# Substitutions in a minibinder against a Haloplanus metallopeptidase

The starting design is a 63-residue minibinder with two helices and no reliably placed position on its target, an M24 family metallopeptidase from Haloplanus. All complexes and binding outcomes here are computed, not measured.

Target sequence: MSVERALSAAESGVVAAATHLAAATAVDGRLHRDGAPLTTAALERAGSDATADATVTVETRDGLRPDDPVVVAVTPDGAAPLARTFVVDGTGGWTRRAAVAVGMAHDAVRRVAEPGVPARRLVDEAIAELGAYGLAAGESAVVHGLDAPMDGGSDEPLSAGQRFALDPTARDPDPETDRGVVRVGGWYTITDSGCQPLSGLPTSLSPDAY

Starting binder: MPRIRIPREEYERRLEELIRADEEDYDEYRAAGASPESLERLREYFREGYRRFLEYRPADEDR

This is the structural model for those sequences.
């Protein structure tokens, strides 16, 4: 599957999931849709039904709650995850701050990504930026290759035309605190002198923005 | 200097979000009974993040 087709499939899956979340309502602190509790499995099916040959995963802190982050990641076969995080109804100060920090992590990587830079540098930049906002990185891989496997610990330099996914996850560093996570991915191509994003998909926490 | 700059509109929107989000996070911690030490550590994180955010301030070329 080409990277362009993979991206289109991933975006469609994310939008489908966002559409379901935008239609959900809160009943007793849980999301409902069409008069029934909305489950992570139903949300995963909504995303996978909208895509061809992709895996959809939904991560939550404690099920689908209106004021918690809900992570949707769509991984087309042979490609990388495209992740978005949603909050259906809440003021979650931590979650909104984490979303800003993840956006800044993407910008920090974009400032350094160019041919000749080791892949490890992208990971280090993203993690350092999250740390500056008092956030820890999650356990999942921060970078994924789109044309060929990519190792985020590697000293191997990036090449012009190389395509990758940046996939940072922010979490609270306090082990006594579980706020869920904020994960916002982006796919990029390395140009002759920098990098460019491949997707115009929104990064908003609001499902309505999709 | 970096080749990527945040557009002024996006920078201002993110700054406003950061300020409001920090205030809400602090208020949530205080209401939950966080110690004075924990609240001060949280404020130190806010100051560091704000200082870091200002490094992305848009250039004057489009003002």
């Amino acid at each position: 599957m080409s990277v362009e087709r993979a991206l289109s499939a991933a975006e469609s899956g994310v939008v489908a999931a966002a559409t379901h979340l935008a239609a959900a309502t809160a009943v007793d602190g849980r999301l409902h849709r069409d008069g029934a509790p909305l489950t992570t499995a139903a949300l995963e099916r909504a995303g996978s039904d909208a895509t061809a040959d992709a895996t959809v995963t939904v991560e939550t802190r404690d099920g689908l709650r209106p004021d918690d982050p809900v992570v949707v990641a769509v991984t087309p076969d042979g490609a990388a995850p495209l992740a978005r995080t949603f909050v259906v109804d809440g003021t979650g100060g931590w979650t909104r701050r984490a979303a800003v920090a993840v956006g800044m992590a993407h910008d920090a990587v974009r400032r350094v990504a160019e041919p000749g830079v080791p892949a490890r540098r992208l990971v280090d930049e993203a993690i350092a930026e999250l740390g500056a906002y008092g956030l820890a990185a999650g356990e999942s891989a921060v970078v994924h290759g789109l044309d060929a496997p990519m190792d985020g610990g590697s000293d191997e330099p990036l090449s012009a035309g190389q395509r990758f996914a940046l996939d940072p996850t922010a979490r609270d560093p306090d082990p006594e605190t579980d706020r869920g996570v904020v994960r916002v991915g982006g796919w990029y191509t390395i140009t002759d002198s920098g990098c460019q994003p491949l997707s115009g998909l929104p990064t908003s926490l609001s499902p309505d923005a999709y | 200097m970096p080749r990527i700059r945040i557009p002024r509109e996006e920078y201002e929107r993110r700054l406003e979000e950061l300020i409001r989000a920090d205030e809400e996070d602090y208020d949530e911690y205080r209401a939950a009974g966080a110690s004075p030490e924990s609240l001060e550590r949280l404020r130190e994180y806010f100051r560091e993040g704000y200082r870091r955010f200002l490094e992305y301030r848009p250039a004057d070329e489009d003002r």

Each step substitutes binder residues in the running best, initially the starting design. Target residues are always labelled as such.

## Step 1: R52F + E55R

Neither helix 2 residue has dependable contacts yet. What does R52F + E55R do to the interaction?

Prediction: It loosens it. The pose remains uncertain, so contacts offer no explanation.

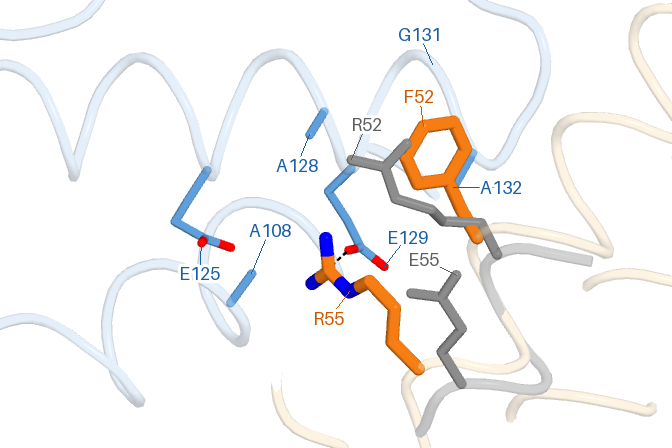
R52F + E55R overlaid near target E125, E129 and G131, with old side chains gray, new ones orange and target residues blue. These views use one predicted model apiece and draw its polar contacts as dashes; the text goes by what most predictions agree on, which may be fewer bonds.

## Step 2: R52F

R52 has no established partner. Does binding go up, down or stay flat with R52F alone?

Prediction: Down, again without a trustworthy pose to interpret.

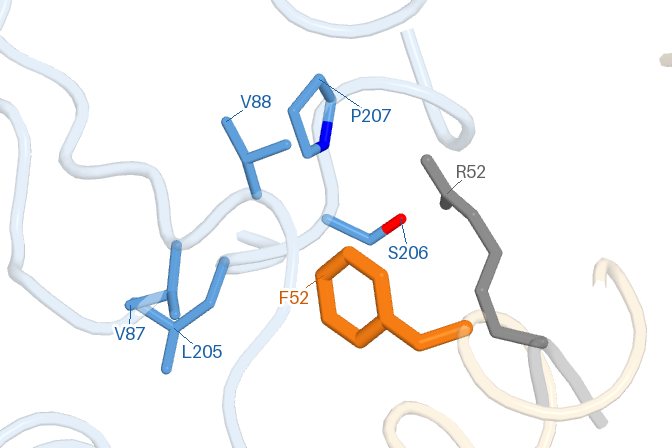
R52F overlaid near target V87, V88 and L205.

## Step 3: E28D + Y45Q

E28 on helix 1 and Y45 on helix 2 lack defined contacts. Does E28D + Y45Q leave binding better or worse?

Prediction: Better, and both substitutions carry forward. A pose emerges, with D28 grazing target G92 and G93, and Q45 grazing target G134. Smaller side chains may fit more easily against these glycines, though neither substitution is tested alone.

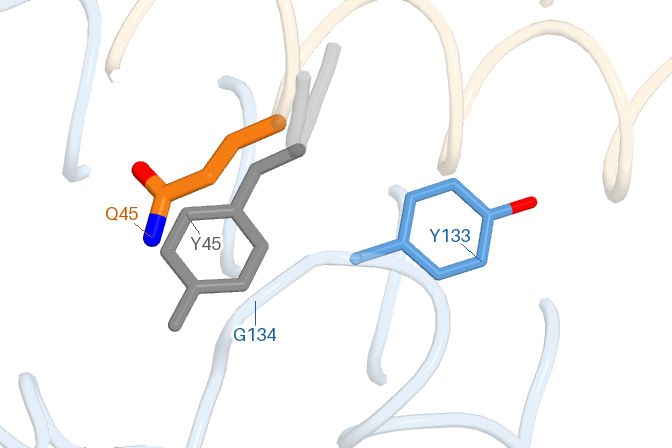
Y45Q beside target Y133 and G134.

## Step 4: Y11F + E55R

Y11 on helix 1 has no consistent target contact, and E55 brushes target R111. Is Y11F + E55R tighter or looser than the running best?

Prediction: Much tighter, and the pair is kept. R55 forms salt bridges with target E125 and E129 despite the nearby positive target R111, while F11 finds no steady partner.

The binder shifts, bringing R14, E17 and D25 against target M104, V100 and R97, respectively. I4 leaves target R110, and I6 and R14 leave target D107. Charge pairing plausibly helps, but F11 may contribute, and E55R does not rescue R52F in step 1.

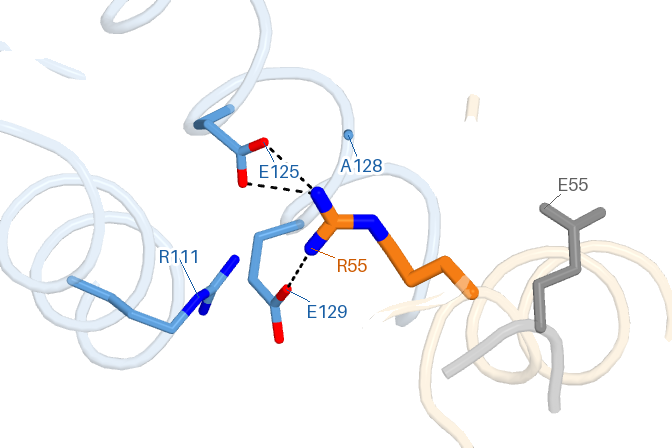
E55R overlaid near target R111, E125 and E129.

## Step 5: A21V

A21 on helix 1 rests against target R97. What does A21V do to the interaction?

Prediction: It tightens it, giving a new running best. V21 retains target R97 and adds target V100 and Y133. Its two extra methyl groups probably fill a small, largely nonpolar hollow.

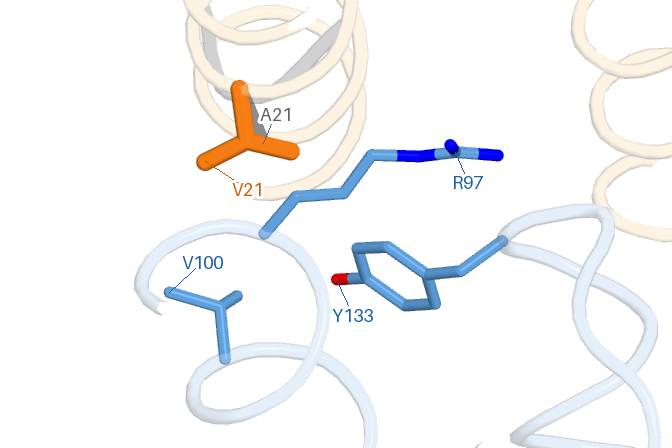
A21V among target R97, V100 and Y133.

## Step 6: E24T + R52Y

E24 on helix 1 forms a salt bridge with target R96, and R52 lies against target G131. Is binding up, down or flat with E24T + R52Y?

Prediction: Sharply down. T24 only skims target R96, while Y52 meets target G131 and A132. Target R111 trades I4 and R55 for an E10 salt bridge and a like-charged neighbour, R14. Losing the E24 charge pair, the arginine at 52, or both may outweigh the additions.

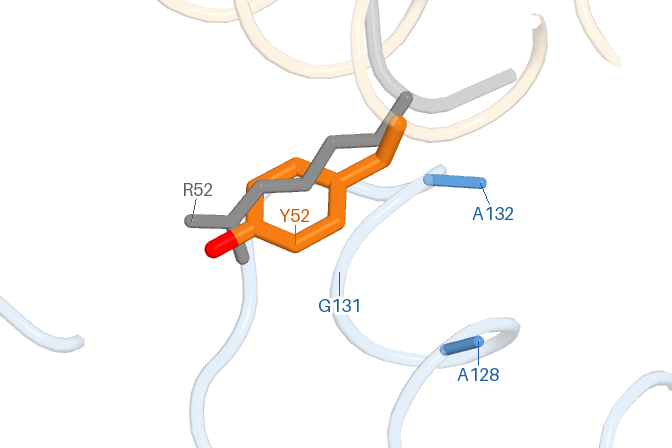
R52Y beside target A128, G131 and A132.

## Step 7: F46W + R52S

On helix 2, F46 contacts target R97 and R52 contacts target G131. Does F46W + R52S bind better or worse?

Prediction: Far worse, with no reliable pose. Tryptophan could crowd target R97, or serine could be too short to replace arginine.

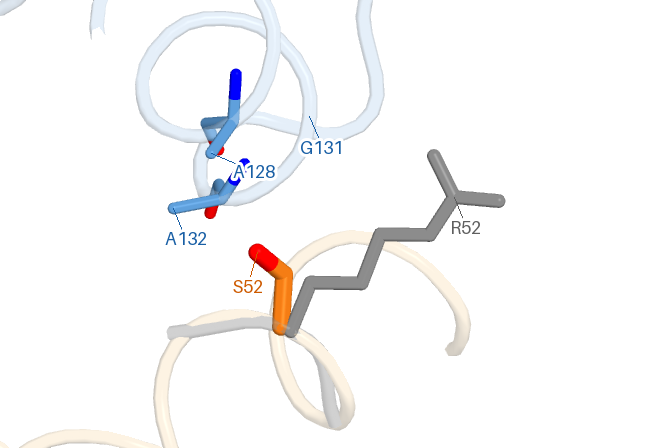
R52S overlaid near target A128, G131 and A132.

## Step 8: I4L

I4, in the first strand, leans on target R111. Is I4L tighter or looser than the running best?

Prediction: Looser. L4 merely grazes target R121 and E125, and M1 settles against that glutamate. E10 pairs with target R111, whose like-charged neighbour becomes R14 instead of R55. Isoleucine branches near the backbone, which suits strands and may position this segment better.

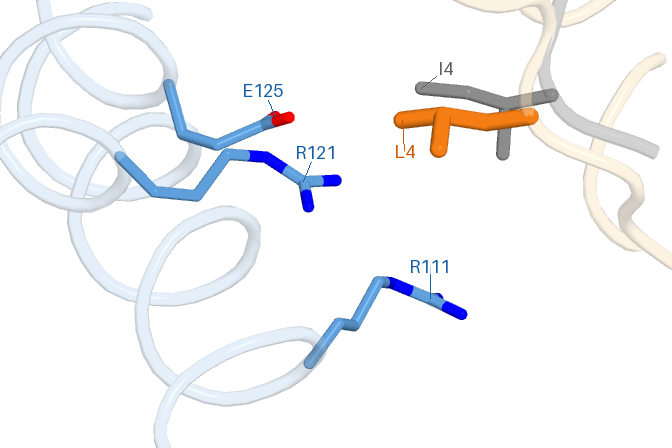
I4L with target R111, R121 and E125.

## Step 9: D25A + Y29W

On helix 1, D25 nestles against target G93 and W94 and forms salt bridges with target R97 and R179. Y29 hydrogen-bonds to target T177 and touches target R179. What does D25A + Y29W do to the interaction?

Prediction: It loosens it greatly, leaving the placement uncertain. Alanine cannot pair with arginines and tryptophan lacks tyrosine's hydroxyl, so either could be responsible.

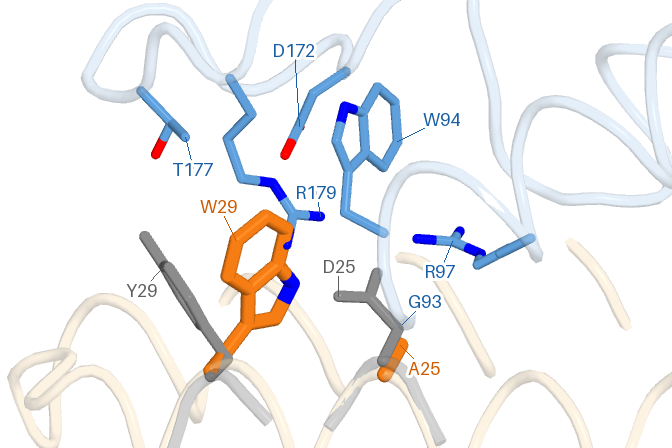
D25A + Y29W overlaid near target R97, T177 and R179.

## Step 10: D25E + R52H

D25 bridges target R97 and R179, while R52 meets target G131. Does D25E + R52H send binding up, down or leave it flat?

Prediction: Far down, without a dependable pose. Glutamate preserves the charge, so length may matter at 25, but H52 could equally explain the loss.

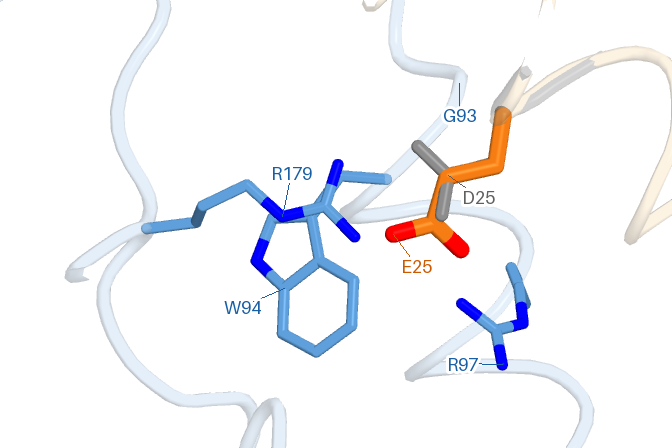
D25E overlaid near target W94, R97 and R179.

## Step 11: R14H

R14 on helix 1 lies against target M104. Does R14H leave binding better or worse?

Prediction: Worse. H14 keeps that contact and adds hydrogen bonds to target E129 and Y133. Elsewhere, E10 and R55 gain target R111 and A128, while I4 and Q45 lose target R111 and G134, respectively. This mixed exchange does not clearly explain the decline.

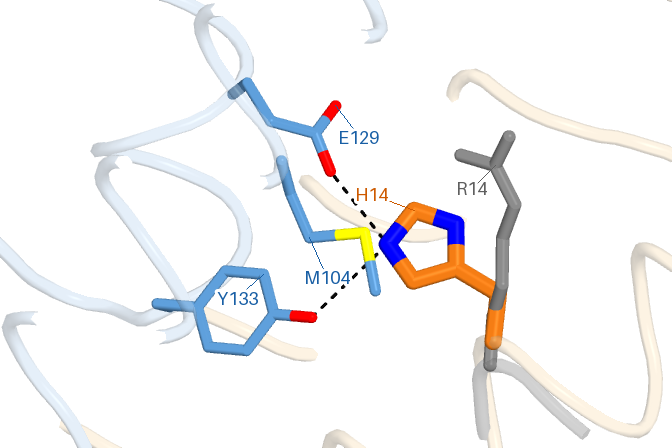
R14H with target M104, E129 and Y133.

## Step 12: V21Q + R41N

V21 sits among target R97, V100 and Y133. R41 on helix 2 forms a salt bridge with target D174 and touches target E176. Is V21Q + R41N tighter or looser than the running best?

Prediction: Much looser, with no settled placement. Glutamine may be too polar for the hollow, and asparagine lacks the reach and charge to pair with the acidic loop.

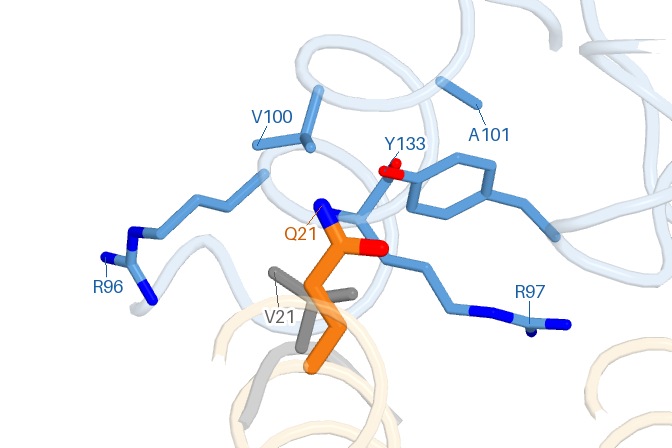
V21Q overlaid near target R97, V100 and Y133.

## Step 13: R14L + E24H

R14 touches target M104, and E24 pairs with target R96. What does R14L + E24H do to the interaction?

Prediction: It weakens it severely, and the pose becomes unreliable. Histidine presumably forfeits the salt bridge, though the shorter, uncharged L14 may also cost something.

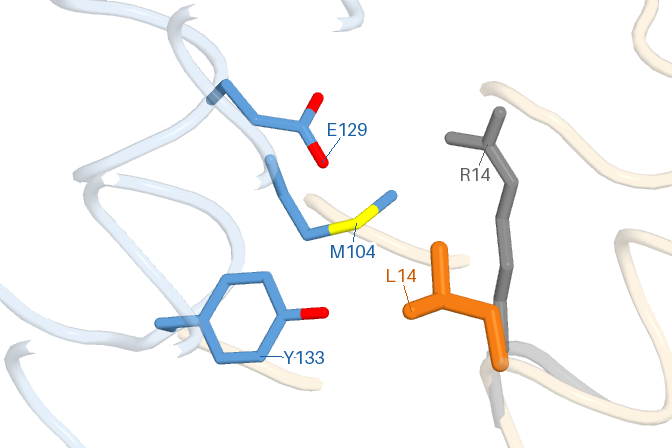
R14L overlaid near target M104, E129 and Y133.

## Step 14: R14W + R52V

These arginines contact target M104 and G131, respectively. Is binding up, down or flat with R14W + R52V?

Prediction: Steeply down, with no convincing pose. Rigid tryptophan may fit poorly where arginine can bend, and valine is short and less favourable in helices.

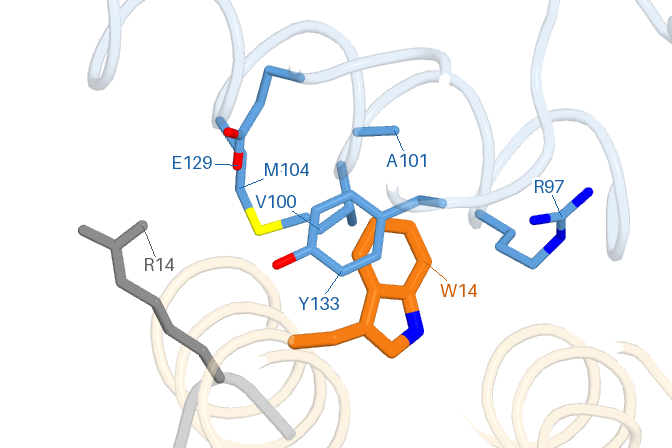
R14W near target V100, M104 and Y133.

## Step 15: R52N + F53N

These helix 2 neighbours cover target G131 and A132. Does R52N + F53N bind better or worse?

Prediction: Much worse, and the binder cannot be placed reliably. Two short polar side chains probably cover this patch poorly, and could also destabilize the helix.

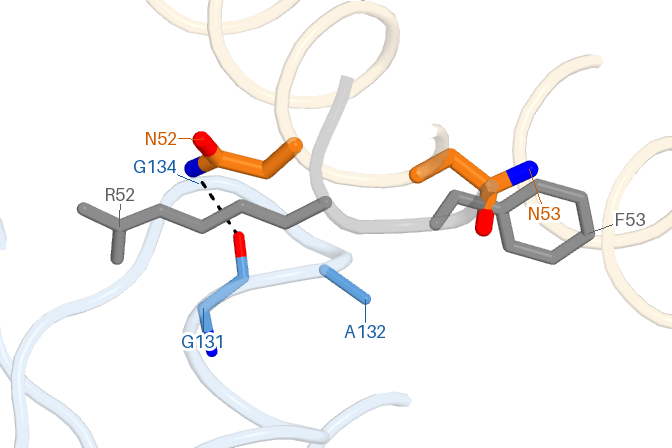
R52N + F53N near target G131, A132 and G134.

## Step 16: R52H + Y56F

R52 meets target G131, while Y56 in the second strand touches and hydrogen-bonds to target E129. Is R52H + Y56F tighter or looser than the running best?

Prediction: Far looser. Both positions still touch their partners, but the hydrogen bond disappears, R14 leaves target M104, and R41 leaves target E176. The missing hydroxyl is a plausible cause, although H52 also features in step 10's loss.

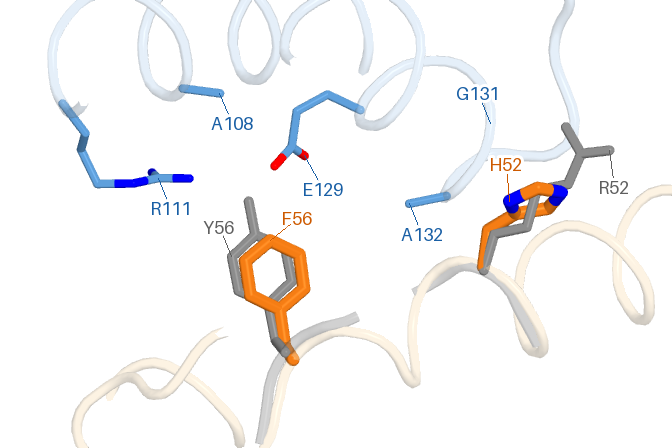
R52H + Y56F beside target E129, G131 and A132.

## Step 17: R41M + Y56K

R41 engages target D174 and E176, and Y56 hydrogen-bonds to target E129. What does R41M + Y56K do to the interaction?

Prediction: It loosens it drastically. The binder adopts a different pose, with M41 against target P197 and K56 skimming target P207, D208 and Y210. Replacing two polar anchors probably undermines the earlier arrangement.

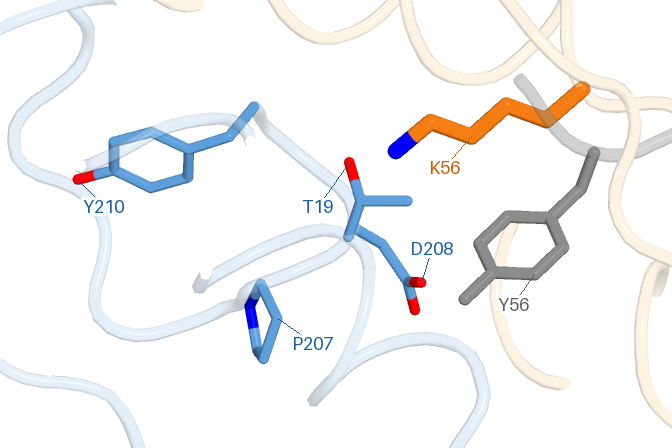
Y56K overlaid near target P207, D208 and Y210.

## Step 18: V21W + E24H

V21 fits against target R97, V100 and Y133, and E24 pairs with target R96. Is binding up, down or flat with V21W + E24H?

Prediction: Far down, with the pose unresolved. Tryptophan may overfill the hollow while histidine removes a negative charge, and their effects cannot be separated.

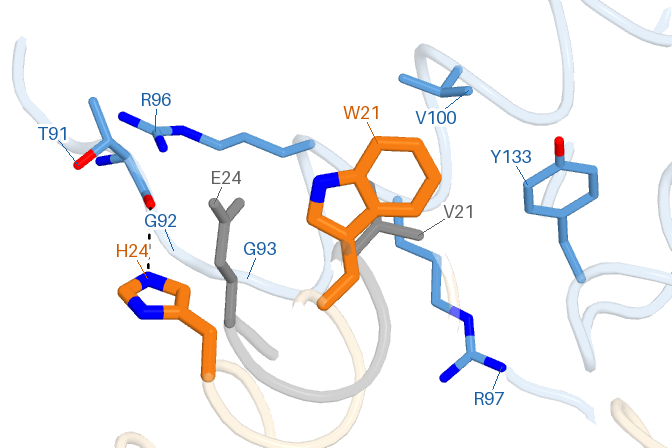
V21W + E24H overlaid near target R96, R97, V100 and Y133.

## The overall best: Y11F + A21V + E28D + Y45Q + E55R

The design from step 5 is predicted to bind far better than the start, with a confidently modelled interface.

Final binder: MPRIRIPREEFERRLEELIRVDEEDYDDYRAAGASPESLERLREQFREGYRRFLRYRPADEDR

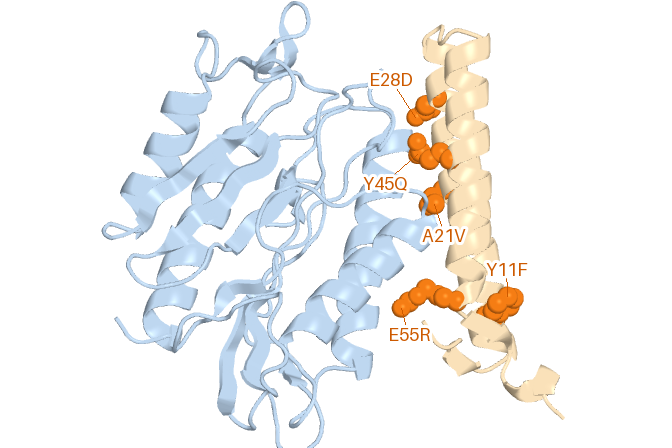
The whole final complex, with the target pale blue, the binder pale orange and substituted side chains as orange spheres.

## What this target wants

On helix 1, the predictions favour a compact nonpolar residue at 21, where valine is the only gain isolated to one substitution. Nearby, R14, E17 and L18 cover target M104, V100 and Y133. Acidic D22, E24 and D25 complement the target's R96, R97 and R179 cluster. D28 hydrogen-bonds to target T91 and the target G93 backbone, and Y29 to target T177.

On helix 2, they favour arginine at 41 for target D174 and at 55 for target E125 and E129. Polar Q45 hydrogen-bonds to target R97 and D172, while F46, R52 and F53 supply packing. In the strands, they favour isoleucine at 4 and tyrosine at 56.

The predictions argue against I4L and R14H, each tested alone, and against replacing R52, since every variant doing so loses ground. Less certainly, because the evidence comes from paired substitutions, they discourage bulky or polar residues at 21 and disturbing the salt bridges and hydrogen bonds at 24, 25, 29, 41 and 56.